The surface this antibody covers is a patch of helices and connecting loops, where exposed leucine and isoleucine side chains lie among glycines and polar residues. It belongs to the carrier domain of nonribosomal peptide synthetase 2 from Cochliobolus heterostrophus.

Target sequence: EQWSKQEEKLRDVMLEALGADHESMSKNTSFYELGMDSISVIGVTQSLKQSGFTKVTTSMILQCPTIRRLAKSLAANS

Starting antibody Fv: VH: QVQLVQSGAEVRKPGASVKVSCKASGDTSSIDLFSWVRQAPGQGLEWMGSIVPGYDVTAYAQKFQGRVTITADESTSTAYMELSSLRSEDTAIYYCARALVPYLYFDSWGKGTLVTVSS VL: DIQMTQSPSTLSASIGDRVTITCRASEGIYKRLAWYQQKPGKAPKLLIYKASTLQSGAPSRFSGSGSGTDFTLTISSLQPDDFATYYCQQYGYKEFTFGGGTKLEIK

H: and L: mark the antibody's heavy and light chains, and residues without a prefix belong to the target. Numbering runs sequentially along each chain. At the outset, the heavy chain lies over I39, I42, G43 and Q46, the light chain covers L18, G19, L34 and G35, and both reach E16.

Every structure and effect here comes from comparing computed models, with nothing measured. Each variant is built on the current lead, the best design so far, and judged against it.

Is L:G92->Y enhancing, neutral or detrimental for affinity? This CDR-L3 glycine only grazes G35 and D37. The prediction is neutral, so the starting design stays. The tyrosine lies against L34 and G35 and hydrogen bonds to the E33 backbone, but these additions bring no clear gain.

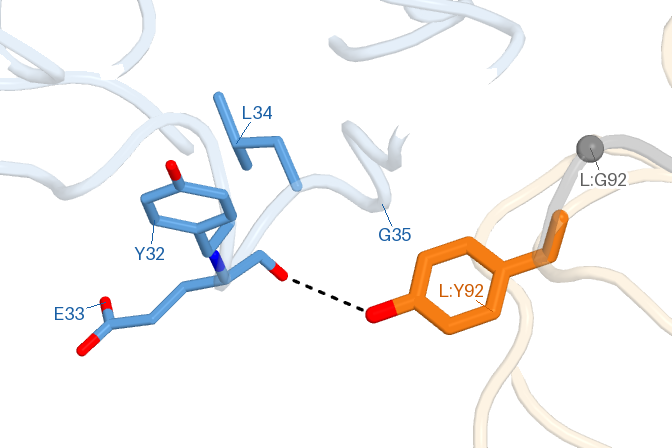
L:G92->Y near target Y32, E33, L34 and G35, with the old binder laid onto the new pose, the old residue gray, the new orange and the target blue. These views use one predicted model apiece and draw its polar contacts as dashes; only those that persist from model to model count as bonds in the text.

Would you rate L:Y30->F, L:G92->Y and L:Y93->S together as positive, negative or null? L:Y30 rests on L34, L:G92 skims G35 and D37, and L:Y93 touches G35. Strongly positive, the models say, and this becomes the current lead. L:F30 spreads across G19, A20, S24 and L34, while L:Y92 covers L34 and G35 and hydrogen bonds to the G35 backbone. L:S93 hardly meets D37, but its neighbor L:K94 now hydrogen bonds to S38 and touches I39. The loops probably fit more closely as a group. Since L:G92->Y was neutral alone, the gain needs at least one of the other substitutions.

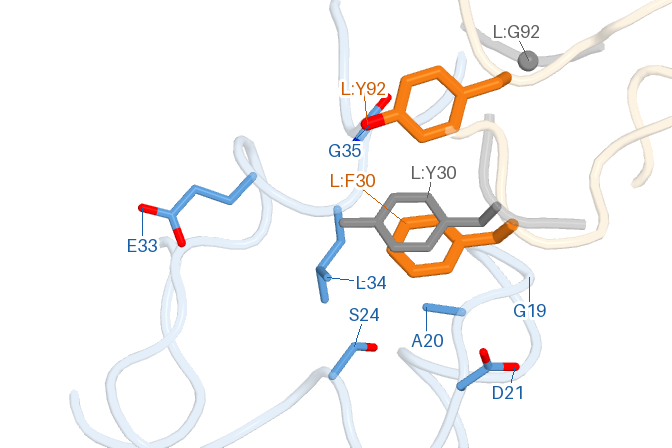
L:Y30->F and L:G92->Y beside target G19, A20, S24, L34 and G35.

With H:A59->Y, does the antibody still hold on as well? This CDR-H2 alanine is now only just in reach of I39. No, it is predicted to hold less well. The tyrosine does meet I39, but H:L33 loses I39, H:V52 loses I42 and H:L104 loses S40. Despite some gains in CDR-H3, the large ring seems to displace useful neighbors.

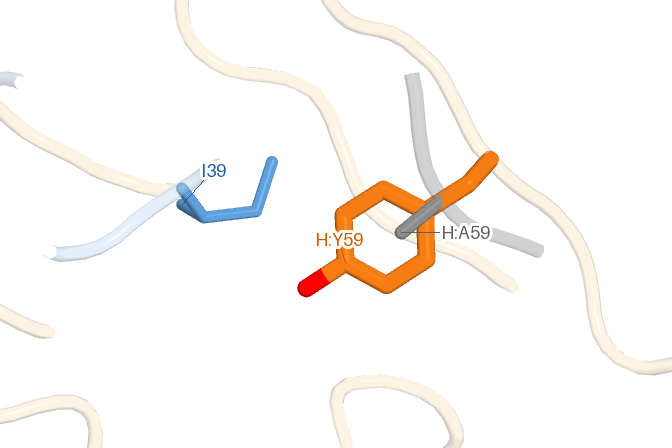
H:A59->Y next to target I39.

Does L:R32->Y compromise binding? The CDR-L1 arginine lies against L18 and G19. Yes, severely, by prediction. The variant cannot be placed on the target with confidence, so its contacts are unknown. A rigid ring may be a poor replacement for a flexible, charged side chain here.

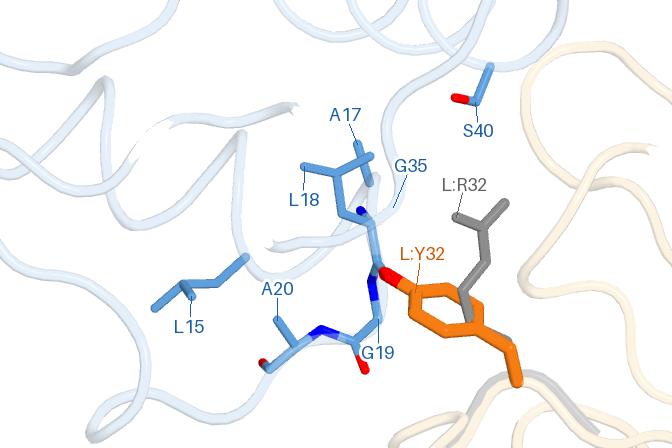
L:R32->Y laid onto the earlier design's pose, near target L18, G19, G35 and S40.

What does H:V52->I do to binding? The CDR-H2 valine contacts I42. Neutral, in the model, so valine stays. Isoleucine reaches both I39 and I42 while H:L104 loses S40, which suggests that the extra carbon fits but amounts to an even trade.

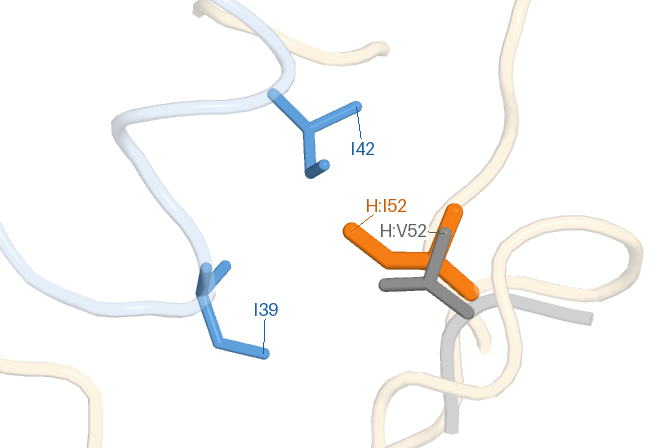
H:V52->I with target I39 and I42.

How would you classify L:R32->P, which replaces the arginine resting on L18 and G19? Detrimental, according to the prediction. Proline keeps G19 but loses L18, probably because it lacks the reach, and it has no hydrogen bond donor to offer the target.

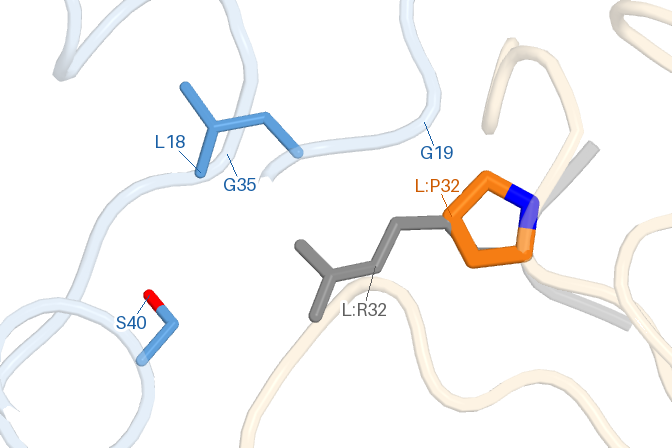
L:R32->P near target L18, G19, G35 and S40.

How does L:R32->L rate for affinity, at that same spot against L18 and G19? Very negative, most likely. The modelling finds no reliable placement for this variant. Hydrophobic bulk apparently cannot stand in for arginine, though the contacts do not explain why leucine fares worse than proline.

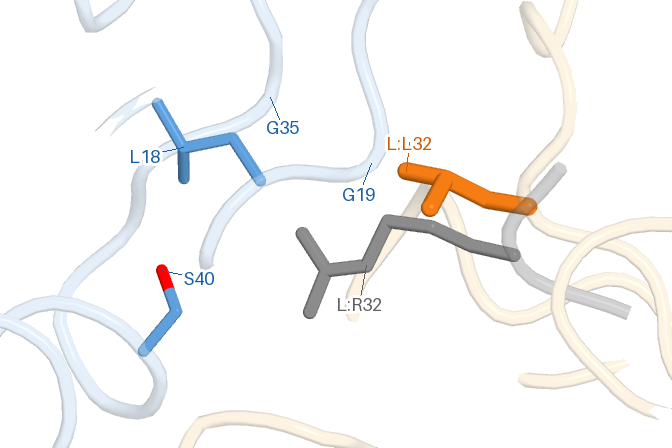
L:R32->L near target L18, G19, G35 and S40.

Does the L:E95->Y variant keep its grip? This CDR-L3 glutamate has no consistent contact with the target. Yes, and the predicted grip is better, making it the current lead. The tyrosine makes no lasting contact either, and the only addition is H:V57 meeting S38, so the contacts leave the gain largely unexplained. Removing a negative charge might help against a surface carrying E33 and D37, but that is a guess.

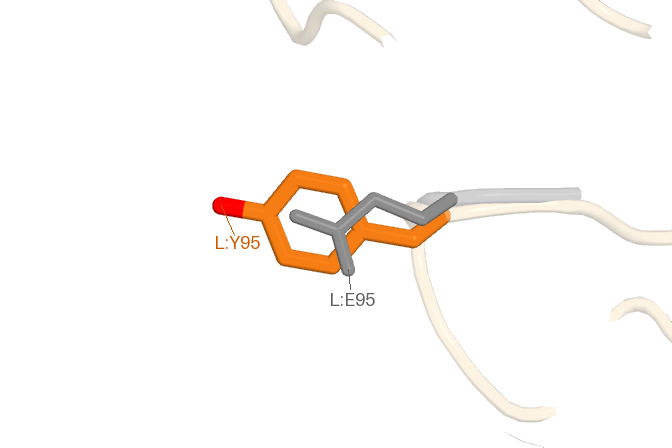
L:E95->Y, with no target residue close enough to be drawn.

Do H:S50->T, L:F30->R and L:Y92->F together weaken binding? H:S50 brushes I39, and L:F30 covers A20, S24 and L34. L:Y92 sits on L34 and G35, with hydrogen bonds to the backbone of E33 and G35. Yes, the predicted binding suffers. H:T50 reaches I39 as H:L33 loses it, and L:R30 keeps only A20. L:F92 stays on L34 and G35 but, having no hydroxyl, makes no hydrogen bonds. Any of these changes could be responsible.

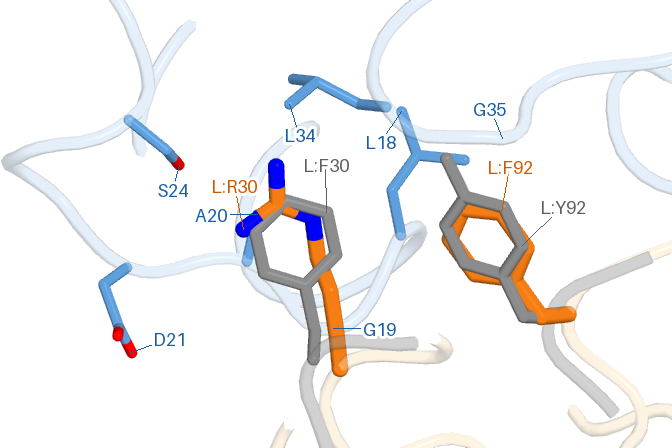
L:F30->R and L:Y92->F near target A20, S24, L34 and G35.

What is the verdict on H:V52->L with L:F30->M and L:Y92->G? In the current lead, H:V52 touches I39 and I42, L:F30 spans A20, S24 and L34, and L:Y92 covers L34 and G35 while bonding to the nearby backbone. Negative, as computed. H:L52 loses I39, L:M30 loses S24, and L:G92 retains only a faint touch on G35. H:V57 and H:V101 also leave I42. Thinner coverage of both regions is a plausible cause, though no single substitution can be blamed.

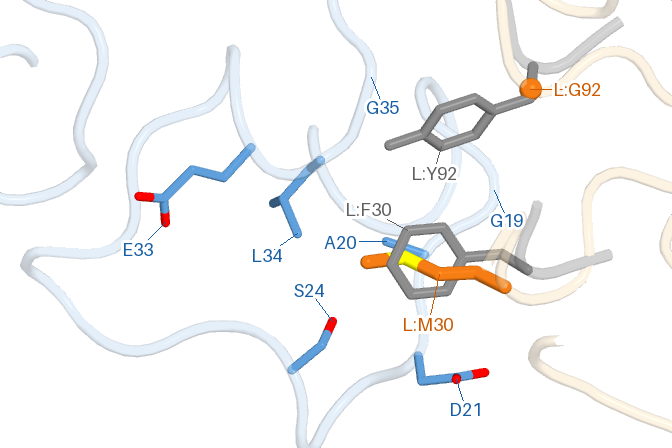
L:F30->M and L:Y92->G near target A20, S24, E33, L34 and G35.

Is L:R32->K enhancing, neutral or detrimental? In the current lead, the arginine rests on L18 and hydrogen bonds to the backbone of L18 and L34. The model calls it detrimental. Lysine keeps those contacts, but L:Y92 loses its hydrogen bond to G35. Charge alone seems insufficient, and arginine's broad, flat guanidinium group may help organize the surrounding interface.

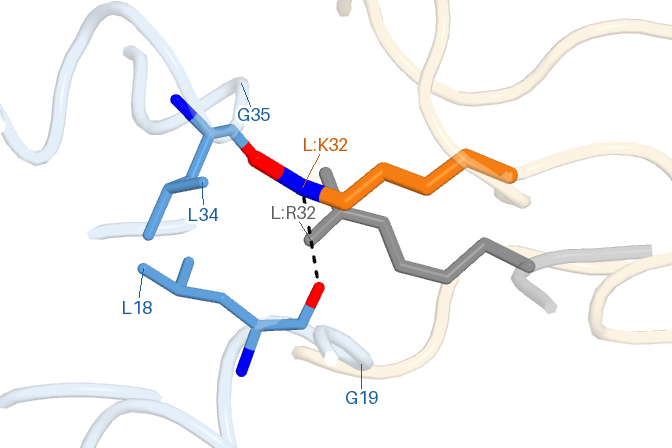
L:R32->K with target L18, G19, L34 and G35.

Is H:Y55->L positive, negative or null for affinity? This CDR-H2 tyrosine leans on I42. Null, by prediction, and tyrosine stays. Leucine also contacts I42, although H:V52 loses I39. A nonpolar surface seems to be enough here, with or without a ring.

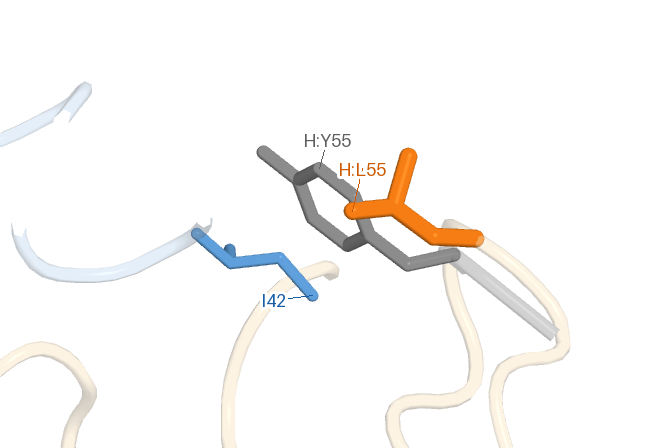
H:Y55->L beside target I42.

Does the antibody hold on as well after H:P102->Q? The CDR-H3 proline sits against G43. Yes, and it is expected to hold better, so this becomes the current lead. Glutamine keeps G43, extends to Q46 and hydrogen bonds to S47 and Q50. Its amide can both donate and accept hydrogen bonds, which likely suits this polar stretch of helix and outweighs the loss of the L:R32 bond to L34.

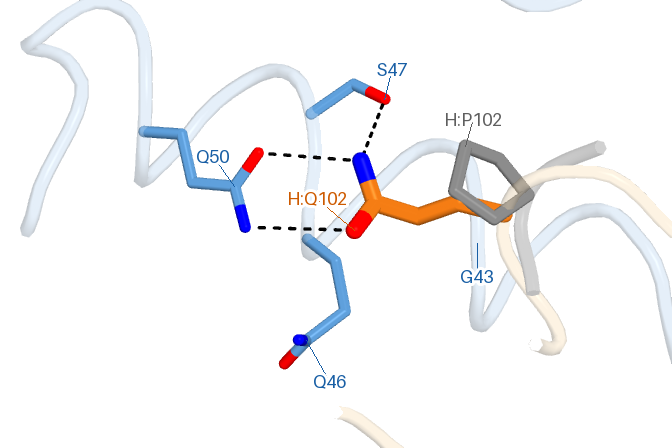
H:P102->Q with target G43, Q46, S47 and Q50.

Is binding compromised by combining L:R32->W, L:Y92->G and L:K94->F? L:R32 contacts L18 and bonds to its backbone, while L:Y92 covers L34 and G35 and bonds to the G35 backbone. L:K94 touches D37 and I39 and hydrogen bonds with D37 and S38. Yes, the predicted loss is large. The pose shifts: L:W32 lies on E16 and G19, L:G92 has no lasting contact, and L:F94 keeps only I39. In the heavy chain, H:L33 and H:V52 lose I39. Stripping out the light chain's hydrogen bonds together probably unseats the antibody, but each substitution's share is unknown.

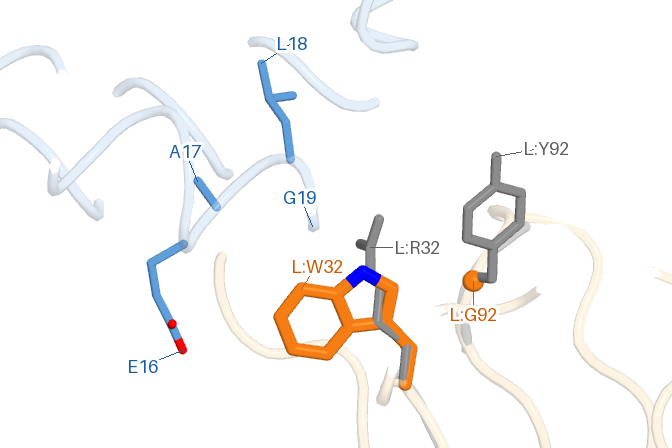
L:R32->W and L:Y92->G near target E16, A17, L18 and G19, with the old binder laid onto the new pose.

How does H:V52->D affect binding? The valine nestles against I39 and I42. Negative, and strongly so in the prediction. Aspartate keeps only I42, and both H:I31 and H:V57 lose that residue. Burying a charge among hydrocarbon side chains is costly, which would explain why isoleucine is tolerated here and aspartate is not.

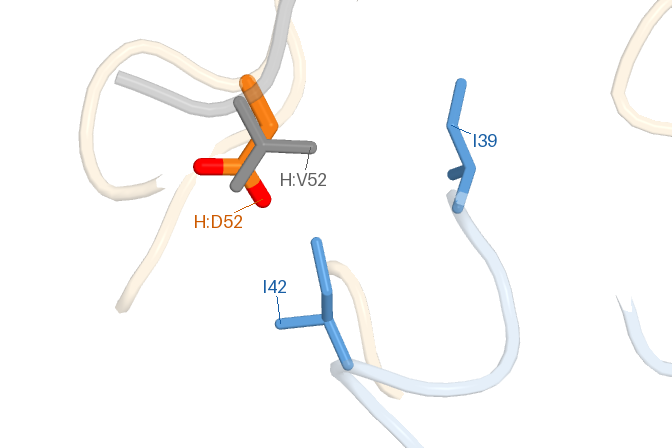
H:V52->D with target I39 and I42.

How would you classify H:Y55->F, where the tyrosine rests on I42? Neutral, as modelled, so the current lead stands. Phenylalanine makes the same contact. Together with the leucine result, this suggests that the hydroxyl adds little.

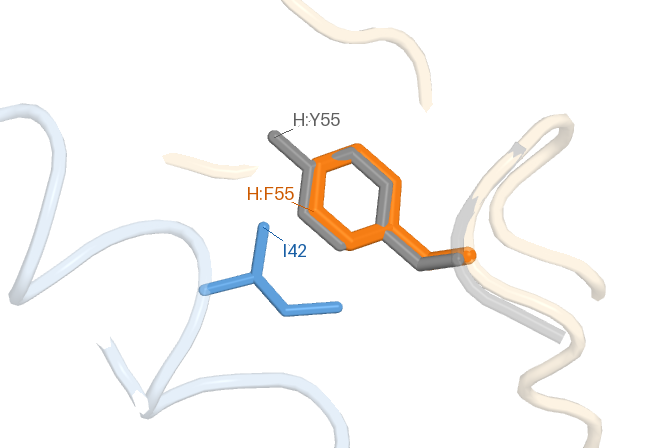
H:Y55->F beside target I42.

The best design overall carries L:Y30->F, L:G92->Y, L:Y93->S, L:E95->Y and H:P102->Q. It is predicted to bind far better than the starting antibody, with a confidently modelled interface.

Final sequence: VH: QVQLVQSGAEVRKPGASVKVSCKASGDTSSIDLFSWVRQAPGQGLEWMGSIVPGYDVTAYAQKFQGRVTITADESTSTAYMELSSLRSEDTAIYYCARALVQYLYFDSWGKGTLVTVSS VL: DIQMTQSPSTLSASIGDRVTITCRASEGIFKRLAWYQQKPGKAPKLLIYKASTLQSGAPSRFSGSGSGTDFTLTISSLQPDDFATYYCQQYYSKYFTFGGGTKLEIK

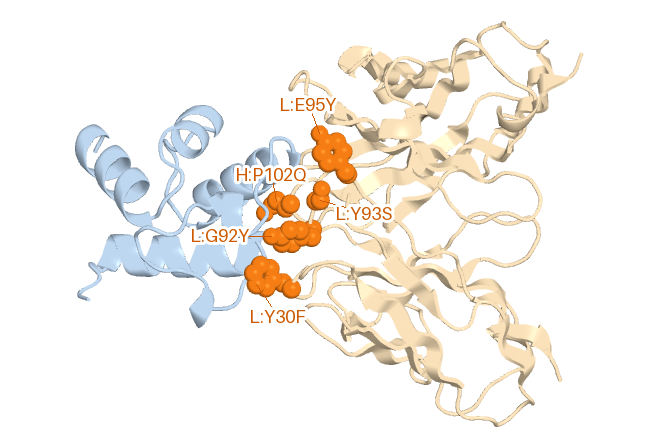
The whole final complex, with the target pale blue, the antibody pale orange and the side chains that differ from the start as orange spheres.

For this target, the predictions favor a nonpolar cover over I39 and I42, supplied by H:I31, H:L33, H:V52, H:Y55, H:V57 and H:V101. Valine or isoleucine suits H:52, and tyrosine, phenylalanine or leucine suits H:55. Avoid aspartate at H:52 and a bulky ring at H:59. Farther along the helix, S47 and Q50 favor a polar side chain with reach, such as H:Q102.

On the light chain, the models favor keeping arginine at L:32 against L18 and its backbone, since every replacement tried fares worse, even lysine. They also favor L:F30 across G19, A20, S24 and L34, L:Y92 over L34 and G35, and L:K94 at D37 and S38, though that support comes from combined substitutions. L:K50 forms a salt bridge with E16, whose contribution is untested. Just outside the contacts, tyrosine is preferred to glutamate at L:95. Throughout, the predictions favor added contacts that leave the hydrophobic cover and the L18 anchor in place.